The target is a prohead serine protease domain-containing protein from Eubacteriales.

Target sequence: MKAEIRADGLHIVGYVNVPGRESRPVITPRGKVIEVIEQRAFQRAIGKVDNIDLKVDHERKIASTKEGSLKVYEDEVGLRAEAAILDEEVIQGAKEGKLKGWSFNMMKVVDEIEERTGKLPLRRVKDFVMTEITLALRKMPVYSSTSIELRAEEEEEVEIRTSECDTAVIDLTEAKKDTINYSECENRILQLKER

Starting nanobody, numbered sequentially along the chain: QVQLQESGGGLVQAGGSLRLSCKASGIIFSLYDMTWYRQAPGKERELVALIAYTDLKNTVDSVKGRFTISRDNVQNTVYLEMNNLKPEDTAVYYCNARKSGEPEEYWGQGTQVTVSS

Modelled complex:
Amino acid sequence: MKAEIRADGLHIVGYVNVPGRESRPVITPRGKVIEVIEQRAFQRAIGKVDNIDLKVDHERKIASTKEGSLKVYEDEVGLRAEAAILDEEVIQGAKEGKLKGWSFNMMKVVDEIEERTGKLPLRRVKDFVMTEITLALRKMPVYSSTSIELRAEEEEEVEIRTSECDTAVIDLTEAKKDTINYSECENRILQLKER
Amino acid sequence: QVQLQESGGGLVQAGGSLRLSCKASGIIFSLYDMTWYRQAPGKERELVALIAYTDLKNTVDSVKGRFTISRDNVQNTVYLEMNNLKPEDTAVYYCNARKSGEPEEYWGQGTQVTVSS
Repeated sequence: MKAEIRADGLHIVGYVNVPGRESRPVITPRGKVIEVIEQRAFQRAIGKVDNIDLKVDHERKIASTKEGSLKVYEDEVGLRAEAAILDEEVIQGAKEGKLKGWSFNMMKVVDEIEERTGKLPLRRVKDFVMTEITLALRKMPVYSSTSIELRAEEEEEVEIRTSECDTAVIDLTEAKKDTINYSECENRILQLKER
Repeated sequence: QVQLQESGGGLVQAGGSLRLSCKASGIIFSLYDMTWYRQAPGKERELVALIAYTDLKNTVDSVKGRFTISRDNVQNTVYLEMNNLKPEDTAVYYCNARKSGEPEEYWGQGTQVTVSS
């Protein structure tokens, strides 16, 4: 994840998830499984809805695709997000190194289960509805960098997938061309004048 | 020499619409992030909307759903489409240009928007 802090906001770019790879063990409505999200499943999910929200900590909306402040697409690597963010708490959290990763939701999941001798079943996720992605600002779910949380708040089960990522923070508000670094000498002179 | 020239301000009744334009010269416009600010009498200048050189855009909550920012890189112009205007939108509106990754910024002279009740 790359986060660029500017005077007019925060610009963030990163991969939310990488399909086609086996997860760690996860708990799903299908039981405990190894999960693989099918290539292009994200691309299909994006095309099914007219809006995807970007939230912080699954609570506060800070950007969306319909408003043009969020761009979400699947490329050859995975699910990529780009956002222009004006939320002051998120900007301050980025300055403090608190951006820990991403999550996304899945609803109405279409899957296939493959039973495997001596291993957890393999769940292939083929299609789903995705309505939000989230920046994790304070903490990640307990299970792991790929933890899953089930929600039954909205008539159907919601599966949440979370991943930790490294964040490169570039703060352009601190770059000044007219600043000369003579602080040691200047501080001594100021201290002598004051005392 | 960099120049930003705003136009399209004026007097409008509440509920009305205006379209502000800001034409830039003396820069490679497609490399610049463009921002609209406003300043009401007795208040500090505040950010209204931004559009990055990548066309990602955002607006502040007080104008969300009413104002839309856009850009035309052929005409070197950024626009602010203001709908359902309210008296509290009365201000001088300023165009700002900043090249991505650089601290230097340029300002226009401003255009007055007055919304009567």

All structures and outcomes here are model predictions, and none has been checked by experiment.

The first round makes L50V/R98W/G101W in the binder. L50, in CDR2, rests against the target's L86. In CDR3, R98 grazes the target's A7 and D8, and G101 grazes its L172. All told, the variant is predicted to bind much more weakly, and the starting design stays. No reliable binding position emerges, so there are no new contacts to read. Two bulky tryptophans may be hard to accommodate, but three simultaneous mutations leave the cause open.

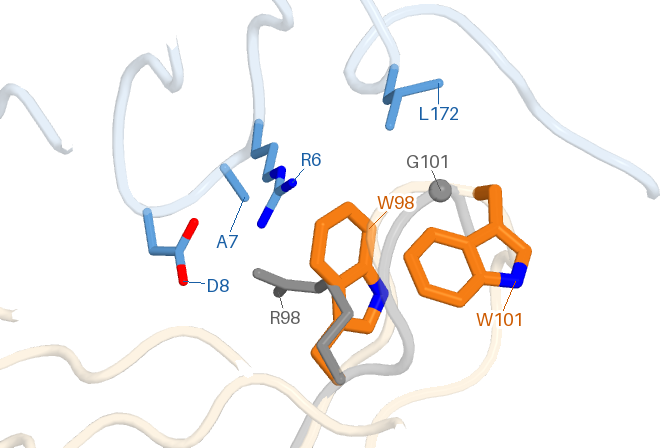
R98W and G101W near the target's R6, A7, D8 and L172, with old side chains in gray, new ones in orange and target residues in blue. Dashes in these pictures mark polar contacts in a single prediction; the description keeps to bonds found in a majority of the models.

Next comes A52P, at a CDR2 alanine that just brushes the target's H11. Versus the starting design, this variant is probably a far weaker binder, and it is dropped. The model cannot place it on the target with confidence. Proline restricts the backbone and has no amide hydrogen to donate, so it may distort a loop that carries much of the interface.

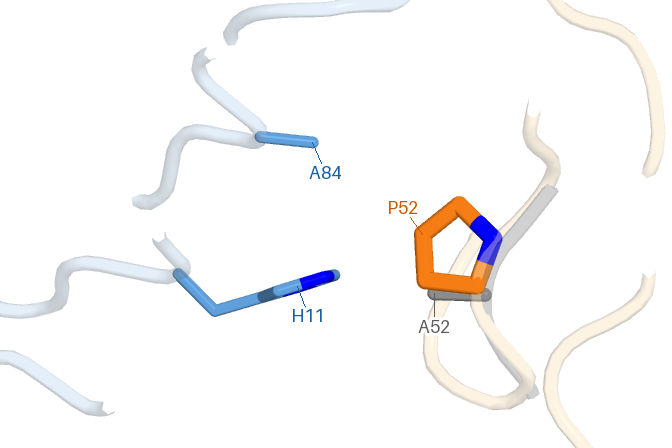
A52P beside the target's H11 and A84.

G101D replaces the CDR3 glycine that lies at the edge of contact with the target's L172. Swapped into the starting design, it leaves predicted binding about the same and is not kept. The aspartate touches L172 just as lightly, and its charge apparently finds no partner.

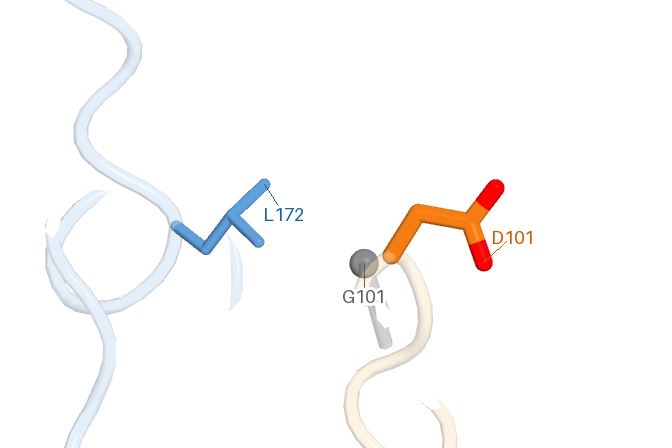
G101D and the target's L172.

The following round tries T35R/L56N/G101L. T35, in CDR1, hydrogen-bonds to the target's D8, while L56, in CDR2, nestles against the target's S69, L70, E82 and A83. G101 has only its faint contact with L172. Overall, the variant is expected to bind much more weakly and is set aside. It has no dependable pose. Arginine could in principle pair with D8 but may be too long for this spot, and asparagine gives up leucine's nonpolar surface. Neither explanation is tested separately here.

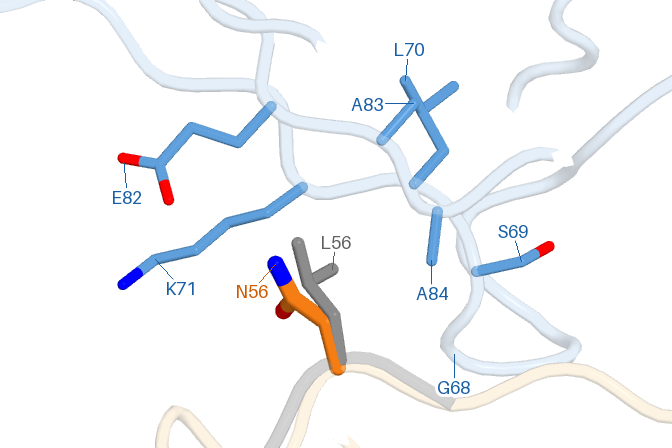
L56N among the target's S69, L70, E82, A83 and neighboring residues.

L56F changes only the leucine that sits against the target's S69, L70, E82 and A83. Compared with the starting design, the variant is probably far weaker, so leucine stays. Again the model finds no convincing way to dock it. Phenylalanine is also hydrophobic, which suggests that the site selects for size and shape: a flat, rigid ring may not fit where a branched leucine does.

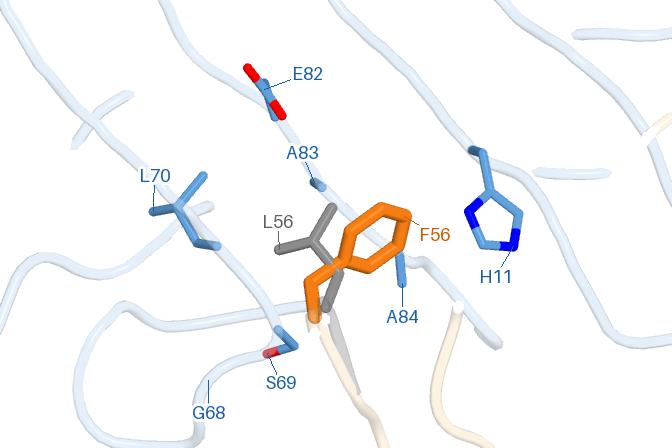
L56F with the target's S69, L70, E82 and A83.

Now L50V is made alone, shortening the CDR2 side chain that leans on the target's L86. The mutation boosts predicted binding, and this variant becomes the best design so far. V50 retains the contact with L86 and adds one with the target's D8. A more compact hydrophobic residue may let the two surfaces settle closer together. The first round's loss therefore probably came from one or both tryptophans, which masked a helpful mutation.

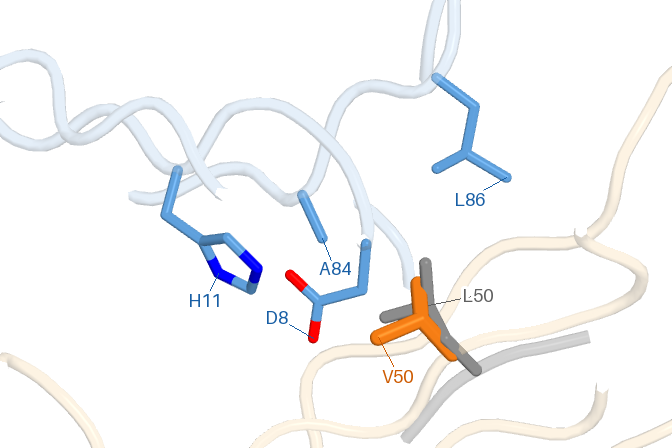
L50V near the target's D8 and L86.

D55G/K57R/P103E is built on the V50 design. In CDR2, D55 skims the target's G68, while K57 lies against G68 and forms backbone-to-backbone hydrogen bonds with it and S69. P103, in CDR3, has no lasting contact with the target. On balance, the variant is predicted to bind more weakly and is not carried forward.

The binder shifts position. R57 preserves the backbone bonds and adds a hydrogen bond to the backbone of the target's E67, while G55 and E103 make no more contact than their predecessors. These contacts do not explain the loss. Adding a glycine and removing a proline might loosen the loops, but that is a guess.

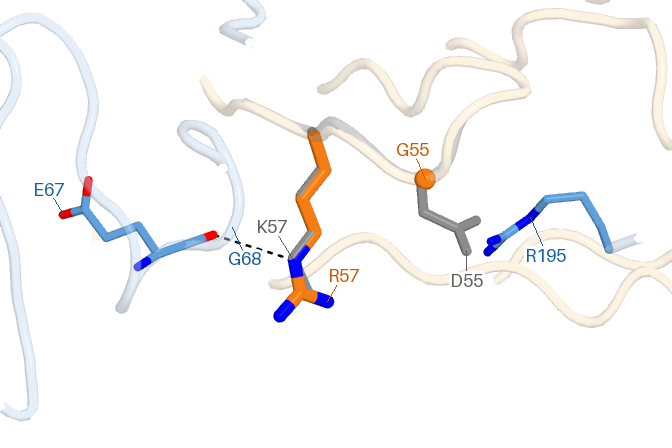
K57R and D55G near the target's E67 and G68.

N58V alters a CDR2 asparagine that touches the target's S69 and L86 and hydrogen-bonds to the backbone of its A84. Against the best design so far, the variant is likely to be a much weaker binder, and N58 is retained. No trustworthy complex is obtained. Valine's side chain cannot form hydrogen bonds, so it would probably cover a polar backbone group on the target without satisfying it.

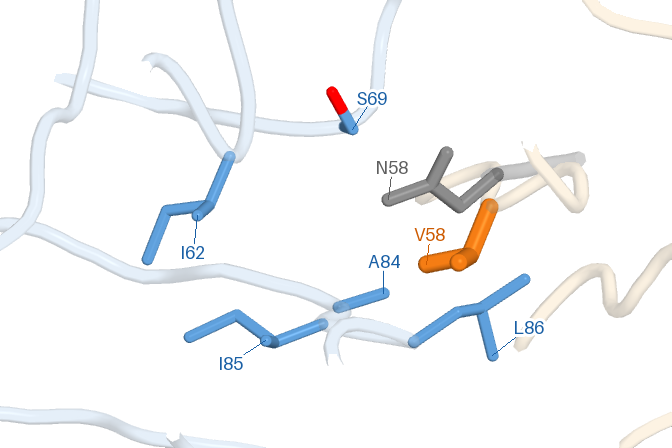
N58V with the target's I62, S69, A84 and L86.

The next combination is T35N/N58S/S100N. In the best design so far, T35 rests on the target's D8, N58 bonds to the A84 backbone between S69 and L86, and S100, in CDR3, hydrogen-bonds to the target's R6. Together, the mutations severely impair predicted binding and are discarded. The pose is too uncertain to interpret. All three residues remain polar, but hydrogen bonds also depend on reach and direction. Serine may be too short at position 58, which would fit the valine result, although the other two mutations could contribute.

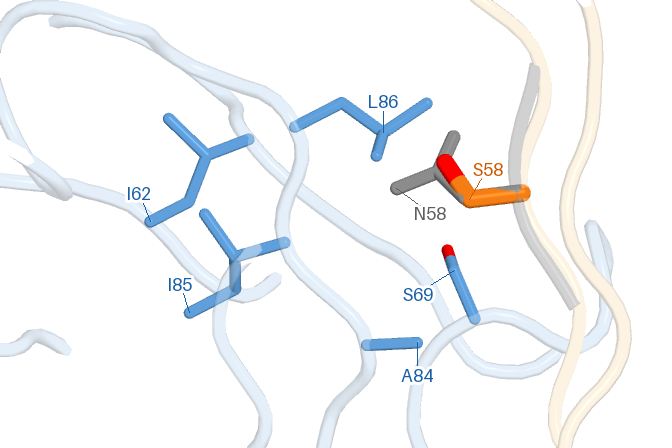
N58S with the target's I62, S69, A84 and L86.

G101Q returns to the CDR3 glycine, which now lightly touches the target's E4 and L172. All told, the variant is predicted to bind no differently, and glycine stays. Q101 does settle against E4, but to no evident benefit. Taken with the aspartate result, this suggests a peripheral position that tolerates polar side chains and gains little from them.

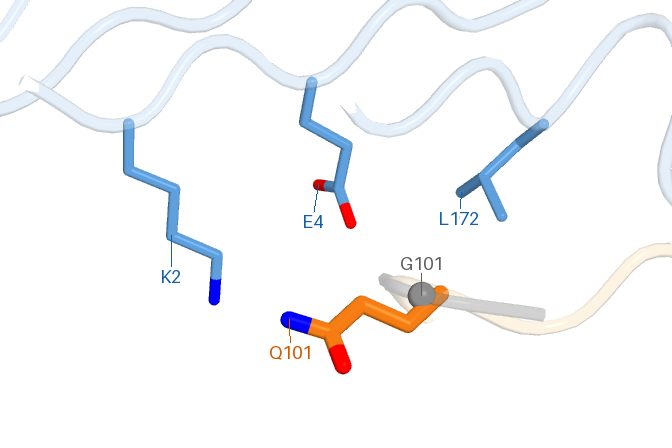
G101Q near the target's K2, E4 and L172.

A52F/K57R/R98K follows. A52 has only marginal contact with the target's H11, K57 pairs its backbone with the target's G68 and S69, and R98 grazes the target's A7. Versus the V50 design, this variant is probably the stronger binder, and it becomes the best design so far, with all three mutations carried forward.

The pose shifts, and F52 lies against the target's R6, L10, H11 and A84. R57 keeps the backbone pairing, K98 has no steady contact, and the binder's N58 gains packing against A84. A ring filling space that alanine left empty is a plausible explanation, and unlike proline it puts no special restriction on the backbone. Still, A52F is not tested alone, so the gain belongs to the set.

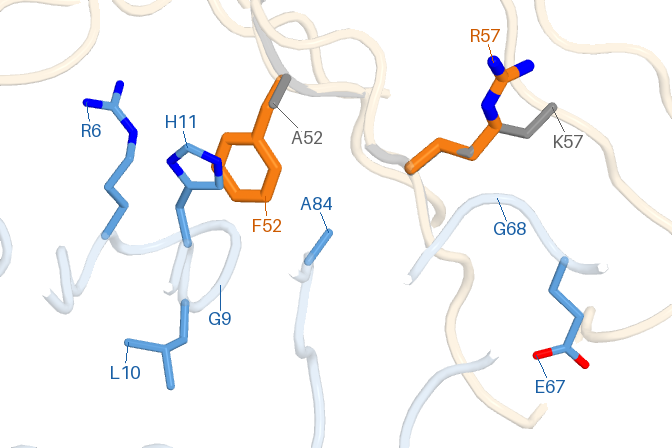
A52F and K57R with the target's R6, L10, H11, G68 and A84.

Y32N changes a CDR1 tyrosine that makes no sustained contact with the target. Placed in the best design so far, it does not appreciably alter predicted binding and is left out. N32 makes no sustained contact either, so this side chain probably lies outside the working interface.

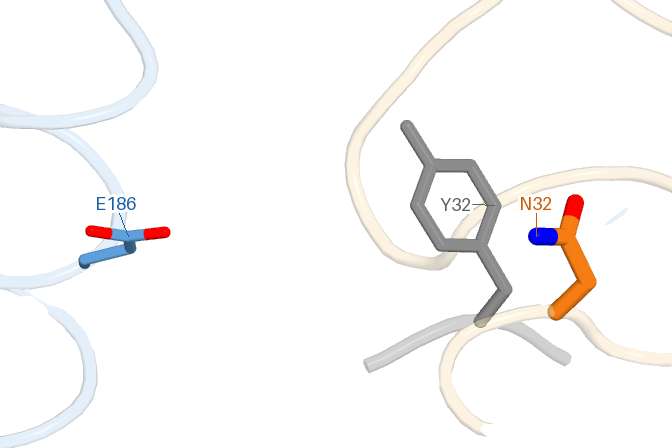
Y32N and the target's E186.

Y53L replaces a CDR2 tyrosine that brushes the target's H11. In all, the variant is expected to bind about as well as before, and the tyrosine remains. L53 has no steady partner on the target. Losing the light touch on H11 seems to cost little, and leucine offers nothing in its place.

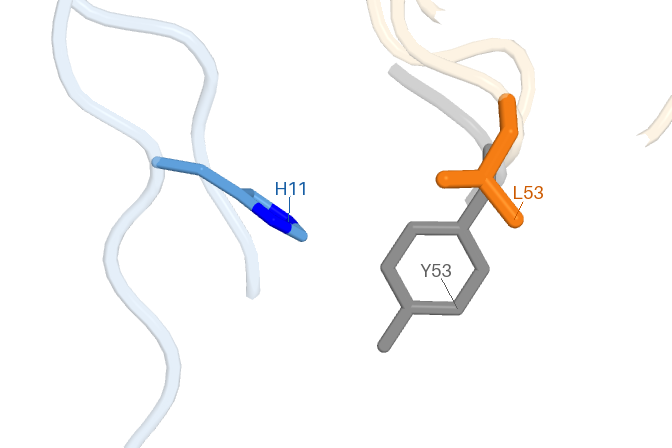
Y53L beside the target's H11.

K98L acts on the CDR3 lysine, which has no persistent contact with the target. Relative to the best design so far, the variant is probably an equally good binder, and it is not adopted. L98 now rests against the target's R6, as does the binder's D33 in CDR1. The contacts do not show why this brings no gain, though nonpolar contact with an exposed, flexible arginine is often worth little.

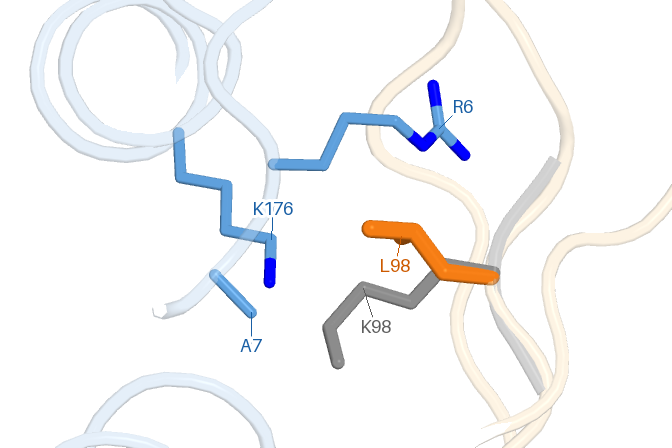
K98L near the target's R6, A7 and K176.

T54Y/L56Y/S100Y introduces three tyrosines. T54, in CDR2, touches and hydrogen-bonds to the target's H11. L56 sits against the target's S69, L70, K71, E82 and A83, and S100 now hydrogen-bonds to its E4. The combination sharply reduces predicted binding and is dropped. The model cannot settle on a bound arrangement. L56Y is a natural suspect, given how phenylalanine fared there, but T54Y may also disrupt the bond to H11.

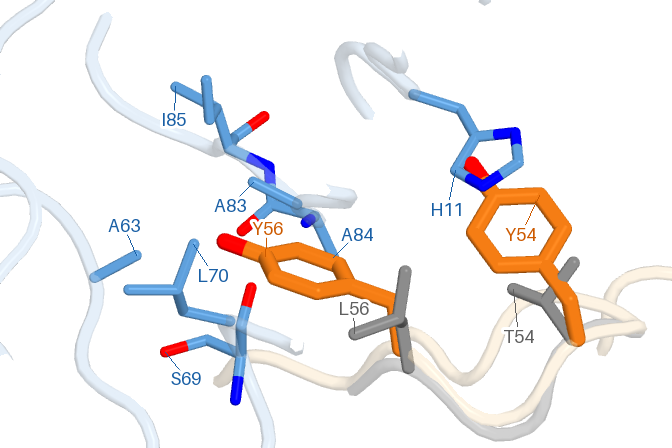
L56Y and T54Y near the target's H11, S69, L70 and A83.

S100Y is then made by itself, at the serine bonded to the target's E4. All told, the variant is predicted to bind much as the best design so far does, and serine is kept. Y100 still hydrogen-bonds to E4 and also lies along the target's E4 and R6. There seems to be room for a ring here, which points to the CDR2 tyrosines as the likelier cause of the previous round's loss.

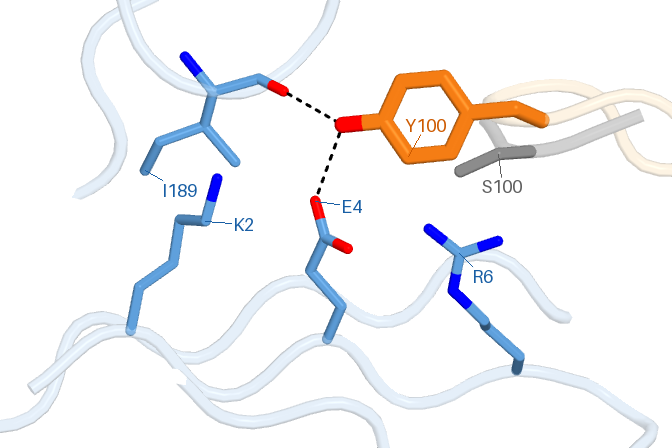
S100Y near the target's K2, E4 and R6.

Y53E puts an acid in place of the tyrosine that skims the target's H11. Versus the best design so far, the variant is probably the stronger binder, and it takes over. E53 forms a salt bridge with the target's R6. The pose shifts too: the binder's D33 gains contact with the target's D8 and its K98 with A7, while N58 loses its packing against A84. Since leucine made no difference at position 53, the gain likely comes from the new charge pairing more than from removing the ring.

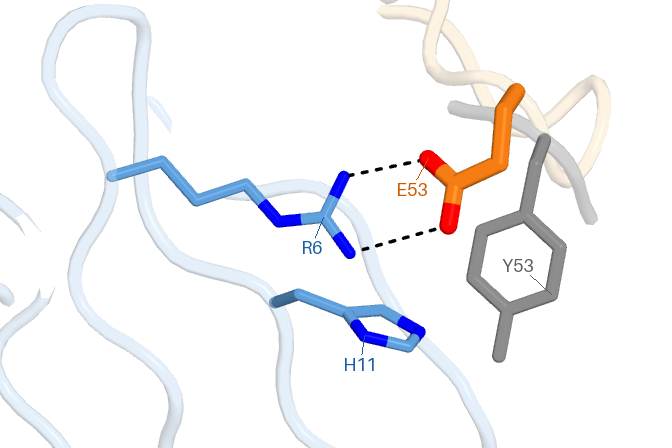
Y53E with the target's R6 and H11.

V50R changes the valine that sits against the target's D8 and L86. Swapped into the E53 design, it greatly weakens predicted binding, so valine stays. No credible pose is found. Although D8 offers an opposite charge, a long, charged arginine probably cannot fit against L86, in a spot where even leucine did less well than valine.

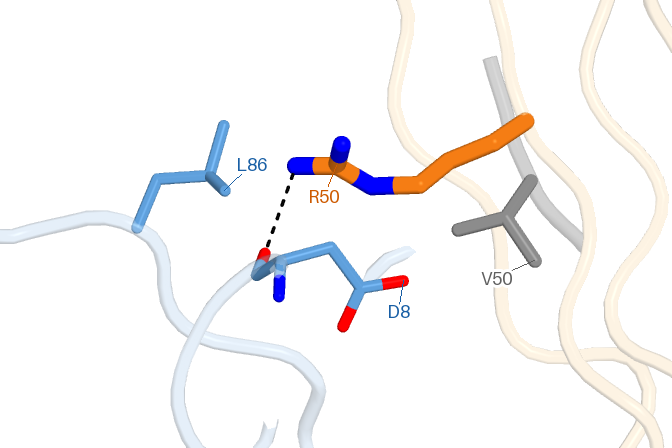
V50R beside the target's D8 and L86.

The best design overall carries L50V/A52F/Y53E/K57R/R98K. It is predicted to bind far better than the starting nanobody, and its modelled interface is confident.

Final sequence: QVQLQESGGGLVQAGGSLRLSCKASGIIFSLYDMTWYRQAPGKERELVAVIFETDLRNTVDSVKGRFTISRDNVQNTVYLEMNNLKPEDTAVYYCNAKKSGEPEEYWGQGTQVTVSS

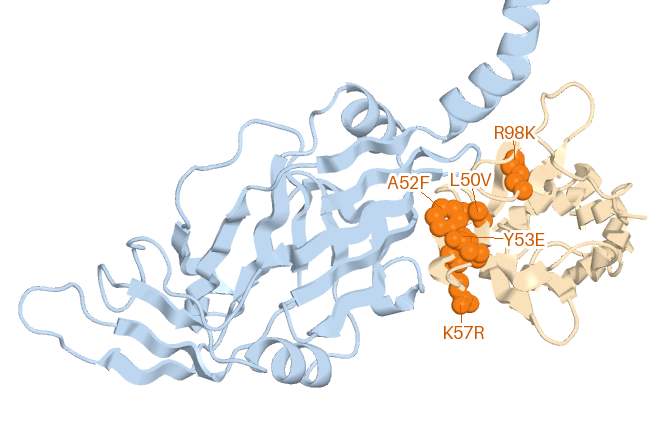
The whole final complex, with the target in pale blue, the binder in pale orange and side chains that differ from the start as orange spheres.

The predictions favor a binder that grips this target mainly through CDR2. Position 50 suits a small hydrophobic residue, with valine joining framework L47 against the target's D8 and L86. Position 52 accommodates phenylalanine against the target's R6, G9, L10, H11 and A84, though its benefit appears only in combination. Leucine is favored at 56, against the target's L70, E82 and A83. Position 57 pairs with the target's G68 and S69 through its backbone, which works with either lysine or arginine. Asparagine is favored at 58, where it hydrogen-bonds to the backbone of the target's I62 and A84.

Around the target's R6, the predictions favor acidic partners: the binder's D33 and E53 both form salt bridges with it, although D33 also sits close to the like charge of the target's D8. The binder's T35 hydrogen-bonds to D8, and both variants that replace it fare badly, each with other mutations present. Binder positions 32, 98, 100 and 101 tolerate the single mutations tried, without predicted gain. The changes to avoid are arginine at 50, proline at 52, phenylalanine and probably tyrosine at 56, and side chains at 58 that cannot reach and bond to the target's backbone.